Q: The target is a cyclophilin-like domain-containing protein from Coriobacteriia, possibly just one domain of it: MTTIKLVFGNTEVFAQPNDSQTAKAFAEKLPVTIPVGGTGIDFCGRMPFALPYDEADVHSGWVNGDVNYNPHGGWFAVLYGDEEHSGRYGDQVVMGRIEGSELAKVQSLDGDFDLRIELA

The starting binder is a nanobody: QWQLVESGGGLVQAGGSLRLSCTASGFIFDDYVMGWYRQTAGNEREWVAFITIGGITNYADSVKGRFTISRDNAKNTVYLQMNSLKPEDTAVYYCAATKYVHLSDRGVVEYWGQGTPVTVSS

Computed backbone of the complex, before any changes:
């Protein structure tokens, strides 16, 4: 029902937020622009605000396509790679997921962006 | 008691090559993203390259195509092969270890080496 649009320059990528308190709080802050850098496994940058979260939602690892908040480091991330080794990366709170066919769009991007995030 | 020990620095002429090594002990090397930073006198330490747990590499624009990072988990060692060196590459080079993918943020580096100086003469 609710869809988030992630705009990487000229590329639009659609994601579905989950129903966590973190995802709801994030949606209330939209639209937002977050400077992100590509790392080969994600696009990540400093979250410009603190979000509420349940400790029970904090976990290690990701599934490629996850749109995450790292509460301890204050990071926002769009994860697209290396999920088989992701279990060694902690402090992930999932806020949403990129729609299945959209993941390839993110995987084809490289470099740094001022990522615009808005309700679609 | 962890250690990161760099070696391989020195003096080289412009256009030349050096290979830096960093050997880790006292922590589980395989669980860490490894990277290299460099620092010139009077300047902030800057990110050069990193290699993830899965072997995915990333480079600063200033070194792309000239530098190659690699790791050998059996030897607890990360390498930086530096080719086509320029006087601008003169710096102290530091090995770094972190469990986060963003090595460009010095606040997330968990372990730092002591540094190995590199001088590139014209």
């Amino acid at each position: 029902m609710t869809t988030i649009k992630l705009v990487f320059g000229n590329t639009e990528v659609f994601a579905q937020p989950n129903d966590s308190q973190t995802a709801k709080a994030f949606a209330e802050k939209l639209p937002v622009t977050i400077p992100v850098g590509g790392t080969g496994i994600d696009f990540c940058g400093r979250m410009p605000f603190a979000l509420p979260y349940d400790e029970a939602d904090v976990h290690s690892g990701w599934v490629n396509g996850d749109v995450n908040y790292n509460p301890h480091g204050g990071w926002f991330a769009v994860l697209y790679g290396d999920e088989e080794h992701s279990g060694r990366y902690g402090d992930q709170v999932v806020m949403g997921r990129i729609e299945g066919s959209e993941l390839a769009k993110v995987q084809s991007l490289d470099g740094d962006f001022d990522l615009r995030i808005e309700l679609a | 008691q962890w250690q990161l020990v760099e070696s391989g620095g020195g003096l080289v002429q412009a256009g030349g090559s050096l290979r830096l090594s960093c050997t880790a002990s006292g922590f589980i090397f395989d669980d860490y993203v490894m990277g290299w930073y460099r620092q010139t006198a009077g300047n902030e330490r800057e990110w050069v390259a990193f290699i993830t747990i899965g072997g995915i590499t990333n480079y600063a624009d200033s070194v792309k195509g000239r530098f190659t990072i690699s790791r050998d988990n059996a030897k607890n060692t990360v390498y930086l092969q530096m080719n086509s060196l320029k006087p601008e590459d003169t710096a102290v080079y530091y090995c770094a270890a972190t469990k986060y993918v963003h090595l460009s943020d010095r606040g997330v580096v968990e372990y730092w080496g002591q540094g190995t100086p590199v001088t590139v003469s014209s």

How does it sit on the target?

A: All structures and binding effects here are model predictions, so experiments might show something different. Numbering is sequential along each chain, with no antibody scheme.

In the binder's CDR1, D30 makes a backbone hydrogen bond to target R88, D31 forms a salt bridge with that arginine, and V33 rests on target Y89. In CDR2, F50 and N58 meet target T39, I53 lies against target R88 and Y89, and I56 covers target G40, I41 and D82. In CDR3, V101 touches target I41 and Y89, while H102, D105 and V108 gather around target W75. H102 also hydrogen-bonds to the backbone of target C44, and D105 pairs with target R46.

Each candidate mutates the parent, meaning the best binder so far.

Q: What does I53→F do in CDR2?

A: Predicted affinity is lower. Isoleucine fits against target R88 and Y89, whereas the phenylalanine candidate cannot be placed with confidence. The ring may suit that space poorly, but there are no reliable new contacts to confirm it.

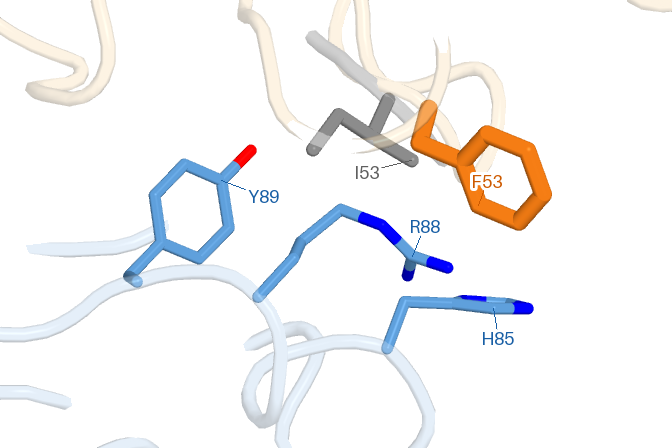
I53→F, with the old side chain in gray, the new one in orange, and target H85, R88 and Y89 in blue. Throughout, dashed lines are the polar contacts of just the one model drawn; some don't hold up in repeat predictions, and the text doesn't count them.

Q: And Y100→K in CDR3?

A: This mutation is predicted to be deleterious. The tyrosine only grazes target N70, yet replacing it with a flexible, charged lysine leaves the binding pose uncertain. So light a contact does not explain the loss.

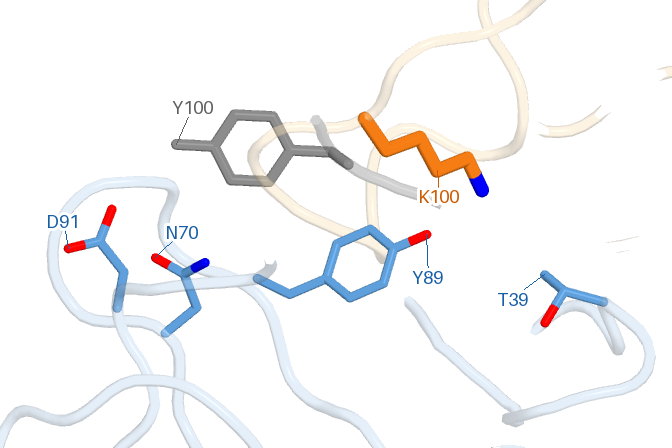
Y100→K near target T39, N70, Y89 and D91.

Q: How does I56→L/D105→E fare?

A: It is inferior by the score. In the parent, I56 lies on target G40, I41 and D82, and D105 forms the salt bridge to target R46. Both mutations keep the chemistry while altering shape or reach, but no dependable pose emerges, and neither can be blamed alone.

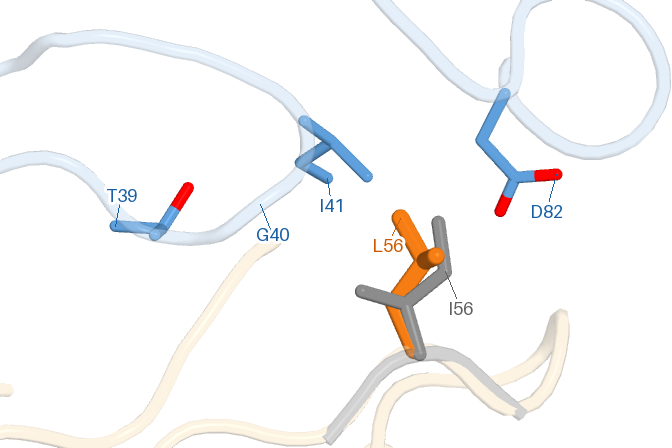
I56→L laid onto the parent's pose, beside target T39, G40, I41 and D82.

Q: What about F50→V/G54→H, both in CDR2?

A: The pair has lower predicted affinity. F50 leans on target T39, and G54 skims target D82 and H85. Valine might lose the first contact, or histidine might crowd the second site, but the candidate's placement is too uncertain to tell.

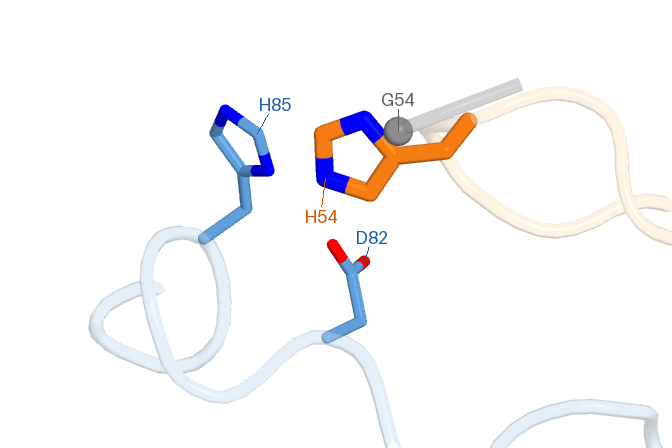
G54→H beside target D82 and H85.

Q: And G54→Y by itself?

A: It is predicted to be deleterious, again without a trustworthy pose. Glycine may be useful near target D82 and H85 because it takes little room or permits a backbone turn that tyrosine resists.

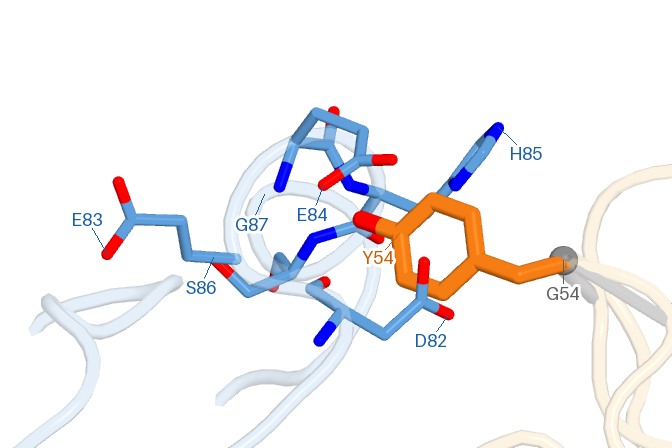
G54→Y overlaid on the parent's pose, with target residues D82 through G87.

Q: What comes of I53→T/N58→L?

A: Predicted affinity is lower. Threonine offers less hydrophobic surface to target R88 and Y89, and a leucine side chain cannot reproduce N58's hydrogen bond to the backbone of target T39. Either could matter, though the new contacts are unresolved.

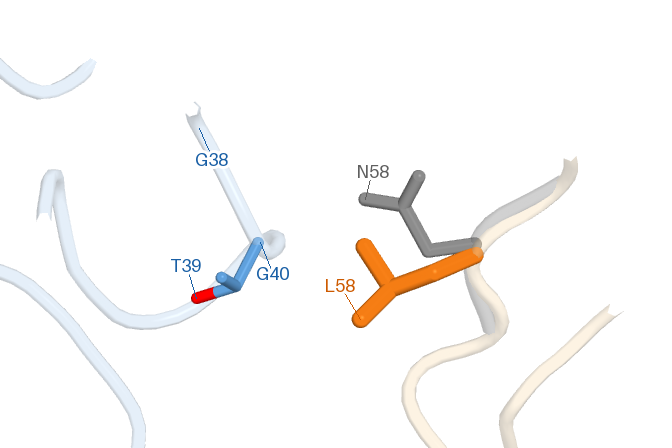
N58→L placed on the parent's pose, next to target G38, T39 and G40.

Q: How about V33→F/I56→L?

A: This candidate is inferior by the score, so the starting design remains the parent. It enlarges the CDR1 residue facing target Y89 and shifts the branching of the one facing target G40, I41 and D82. With two mutations and no reliable pose, the cause stays open.

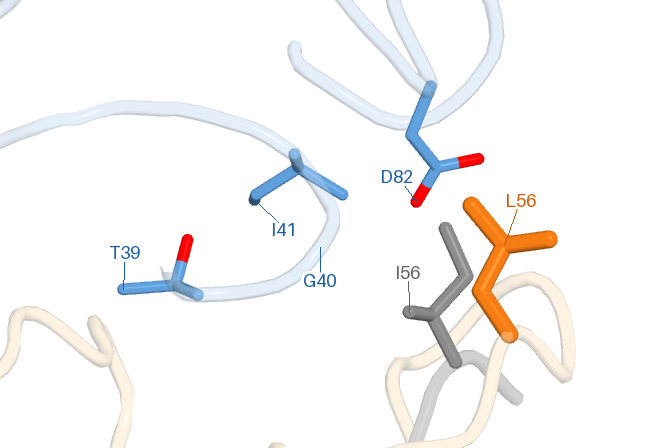
I56→L with target T39, G40, I41 and D82.

Q: What happens with H102→R in CDR3?

A: Predicted affinity is much higher, and this becomes the parent. Arginine keeps histidine's contacts with target strand residues C44 and W75, including the hydrogen bond to the C44 backbone, and also reaches target T39. Binder V101 gains contact with T39 too, while binder D30 loses its hydrogen bond to target R88. The longer side chain probably spans this surface more fully.

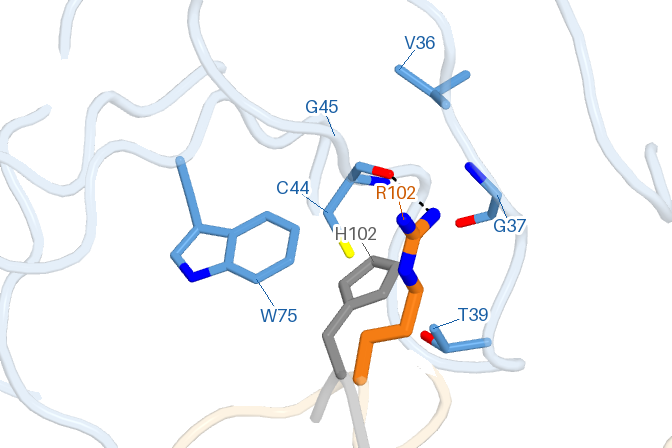
H102→R among target T39, C44, G45 and W75.

Q: What does T98→S/V101→T do on that parent?

A: It is predicted to be beneficial, and both mutations carry forward. Threonine 101 is about the size of valine and still touches target I41 and Y89, but it trades contact with target T39 for packing and a hydrogen bond with target D42. Binder T52 loosens from target I41. Position 98 has no persistent target contact either way, so the new hydrogen bond is a plausible cause, although no candidate isolates it.

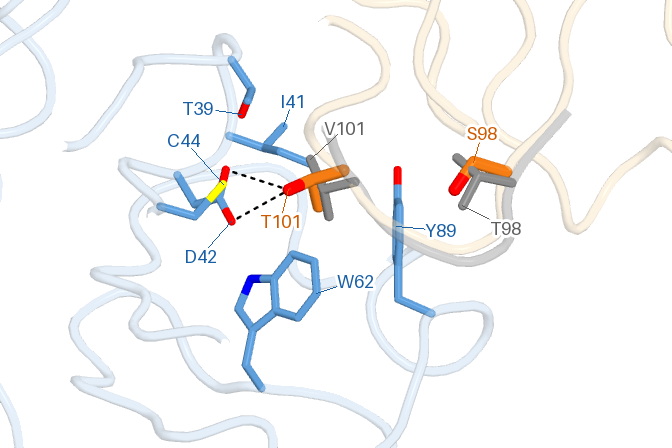
T98→S/V101→T with target T39, I41, D42 and Y89.

Q: And T52→Y in CDR2?

A: It is far inferior by the score. Threonine only brushes target T39, I41 and Y89. Tyrosine settles against T39 and I41, but binder F50 and R102 both lose their contact with T39. The ring seems to gain its place at its neighbours' expense.

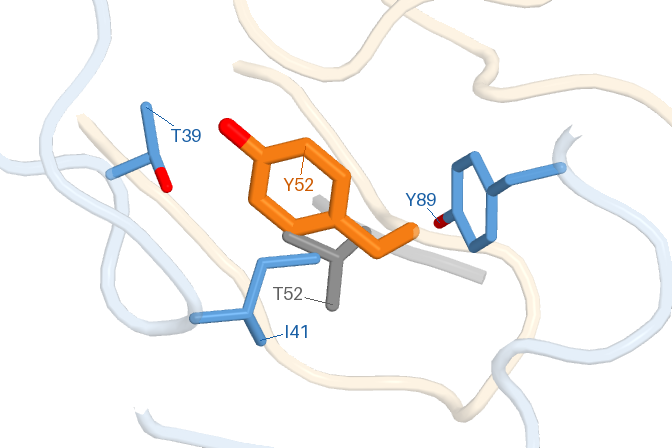
T52→Y facing target T39, I41 and Y89.

Q: How does I53→L compare?

A: It is predicted to be neutral, and the parent keeps isoleucine. Leucine makes the same contacts with target R88 and Y89, including a backbone hydrogen bond to Y89 that the parent now has. An aliphatic residue of this size appears sufficient.

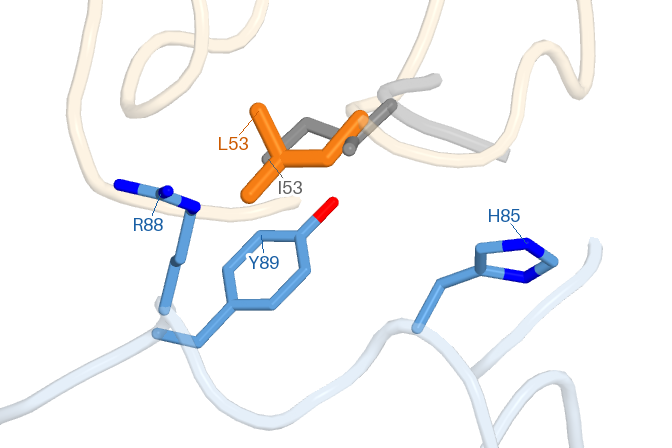
I53→L alongside target H85, R88 and Y89.

Q: What about T52→L?

A: This candidate is superior by the score and becomes the parent. Leucine turns threonine's glancing touch into packing against target T39 and I41, and binder Y100 gains contact with target N70. Unlike tyrosine, leucine leaves binder F50 and R102 on T39, which suggests that it fills the space without crowding it.

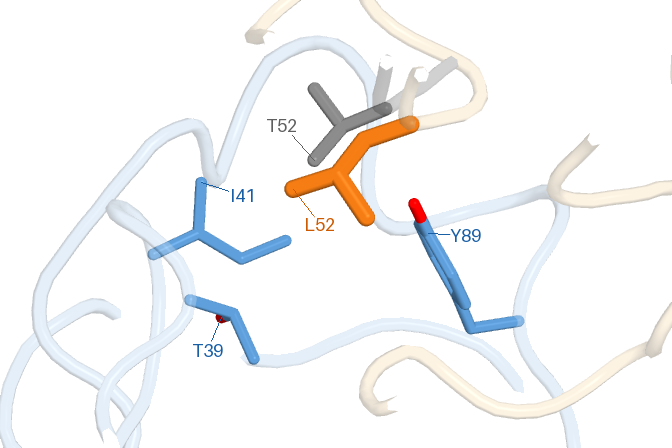
T52→L facing target T39, I41 and Y89.

Q: What is the effect of N58→G?

A: Predicted affinity is much lower. Asparagine rests against target T39 and hydrogen-bonds to its backbone. Glycine has no side chain to do either, and the pose becomes uncertain. N58 probably anchors CDR2 to this target loop, though added backbone flexibility could also contribute.

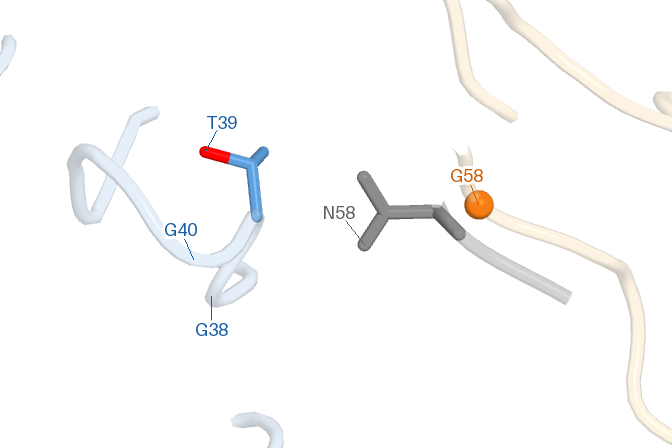
N58→G next to target G38, T39 and G40.

Q: And V108→D in CDR3?

A: It is predicted to be deleterious. Aspartate keeps valine's contact with target W75 and adds a hydrogen bond to it and a salt bridge to target R46, while binder T101 picks up target W62. However, binder Y100 loses its packing and hydrogen bond with target D91. That loss, or the cost of stripping water from a charge, may outweigh the gains.

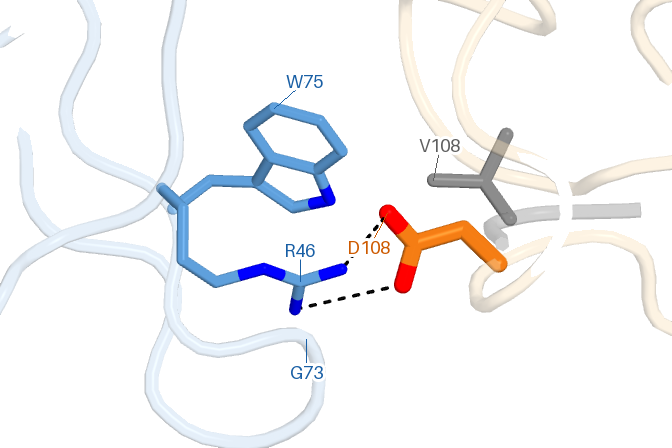
V108→D with target R46, G73 and W75.

Q: How does D105→Y turn out?

A: By the score, it is far inferior. Tyrosine still touches target W75 but cannot form aspartate's salt bridge with target R46, and binder Y100 slips off target N70. The negative charge seems to matter more here than extra aromatic surface.

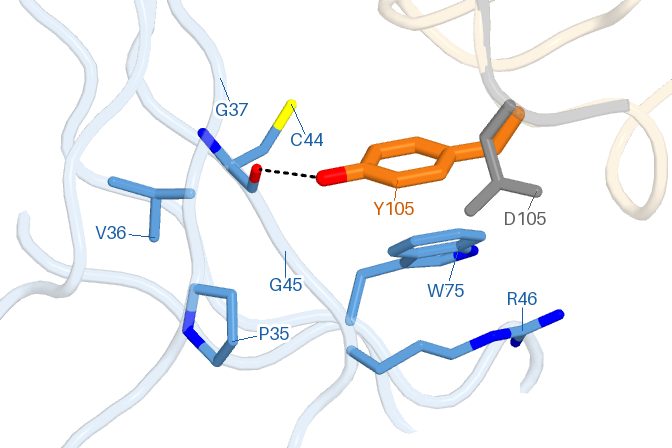
D105→Y near target C44, G45, R46 and W75.

Q: What does D30→K do in CDR1?

A: It gives lower predicted affinity. Aspartate has only a marginal contact with R88, on a target helix, and lysine puts a positive charge close to that arginine. Repulsion is the likely reason, since charges interact without needing to pack together.

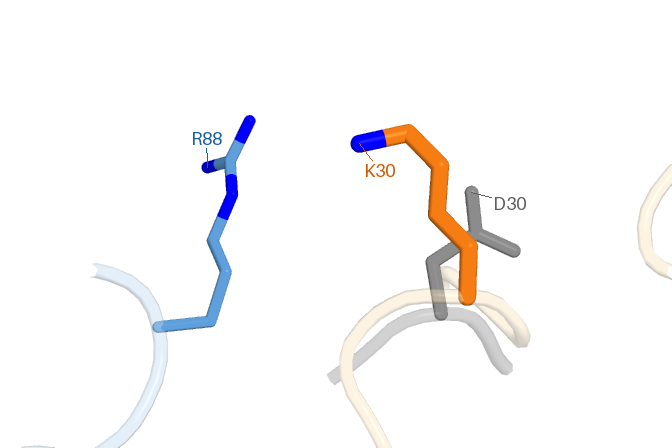
D30→K beside target R88.

Q: What if R102→H restores the starting residue?

A: The reversal is predicted to be strongly deleterious. Histidine still lies on target C44 and W75, but it misses target T39 and, in this background, the hydrogen bond to the C44 backbone. This supports the inference that arginine's reach matters.

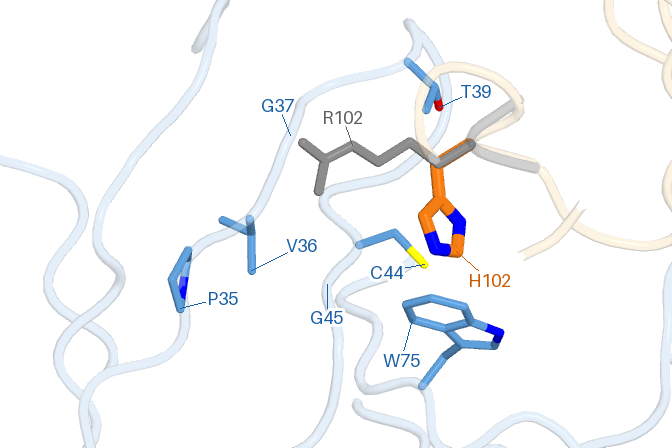
R102→H among target T39, C44, G45 and W75.

Q: And Y100→T?

A: Predicted affinity is lower, so tyrosine stays. In this parent it contacts target N70, G73, W75 and D91, with hydrogen bonds to D91 and the G73 backbone. Threonine retains only the W75 contact. Binder D31 gains packing on target R88 and binder K99 a hydrogen bond to its backbone, apparently too little to compensate.

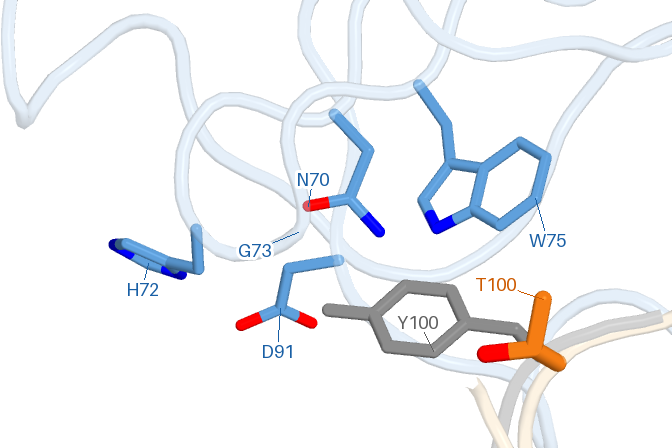
Y100→T with target N70, H72, G73, W75 and D91.

Q: Which design is best overall?

A: It carries T52→L/T98→S/V101→T/H102→R, with much higher predicted affinity than the start and a confidently modelled interface. Its sequence is: QWQLVESGGGLVQAGGSLRLSCTASGFIFDDYVMGWYRQTAGNEREWVAFILIGGITNYADSVKGRFTISRDNAKNTVYLQMNSLKPEDTAVYYCAASKYTRLSDRGVVEYWGQGTPVTVSS

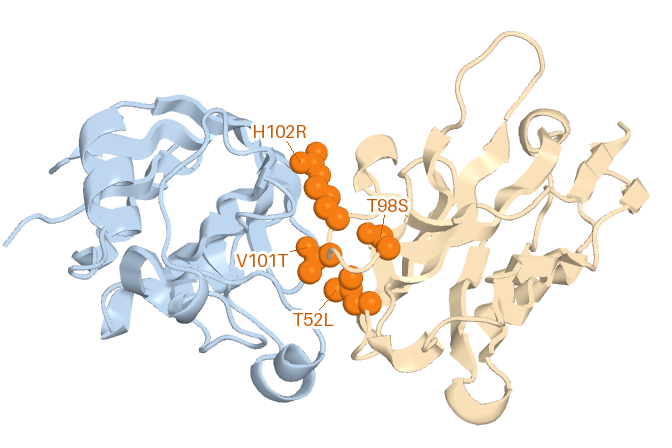
The final complex, with the target in pale blue, the binder in pale orange, and side chains that differ from the start as orange spheres.

Q: What does this target want from a binder?

A: The predictions favor a CDR3 that combines packing with well-placed polar groups. That means a long arginine at 102 spanning target T39, C44 and W75, an aspartate at 105 for target R46, a tyrosine at 100 reaching target G73 and D91, and a nonpolar valine at 108 on W75. A threonine at 101 for target D42 also appears useful, though its evidence comes paired with serine at 98.

In CDR2, they favor leucine at 52 against target T39 and I41, isoleucine or leucine at 53 against target R88 and Y89, glycine at 54, and asparagine at 58 for the T39 backbone. CDR1 is best kept acidic near target R88.

They disfavor the aromatic residues tried at binder positions 52 to 54, lysine at 30, and mutations that add local contacts while costing other binder residues theirs.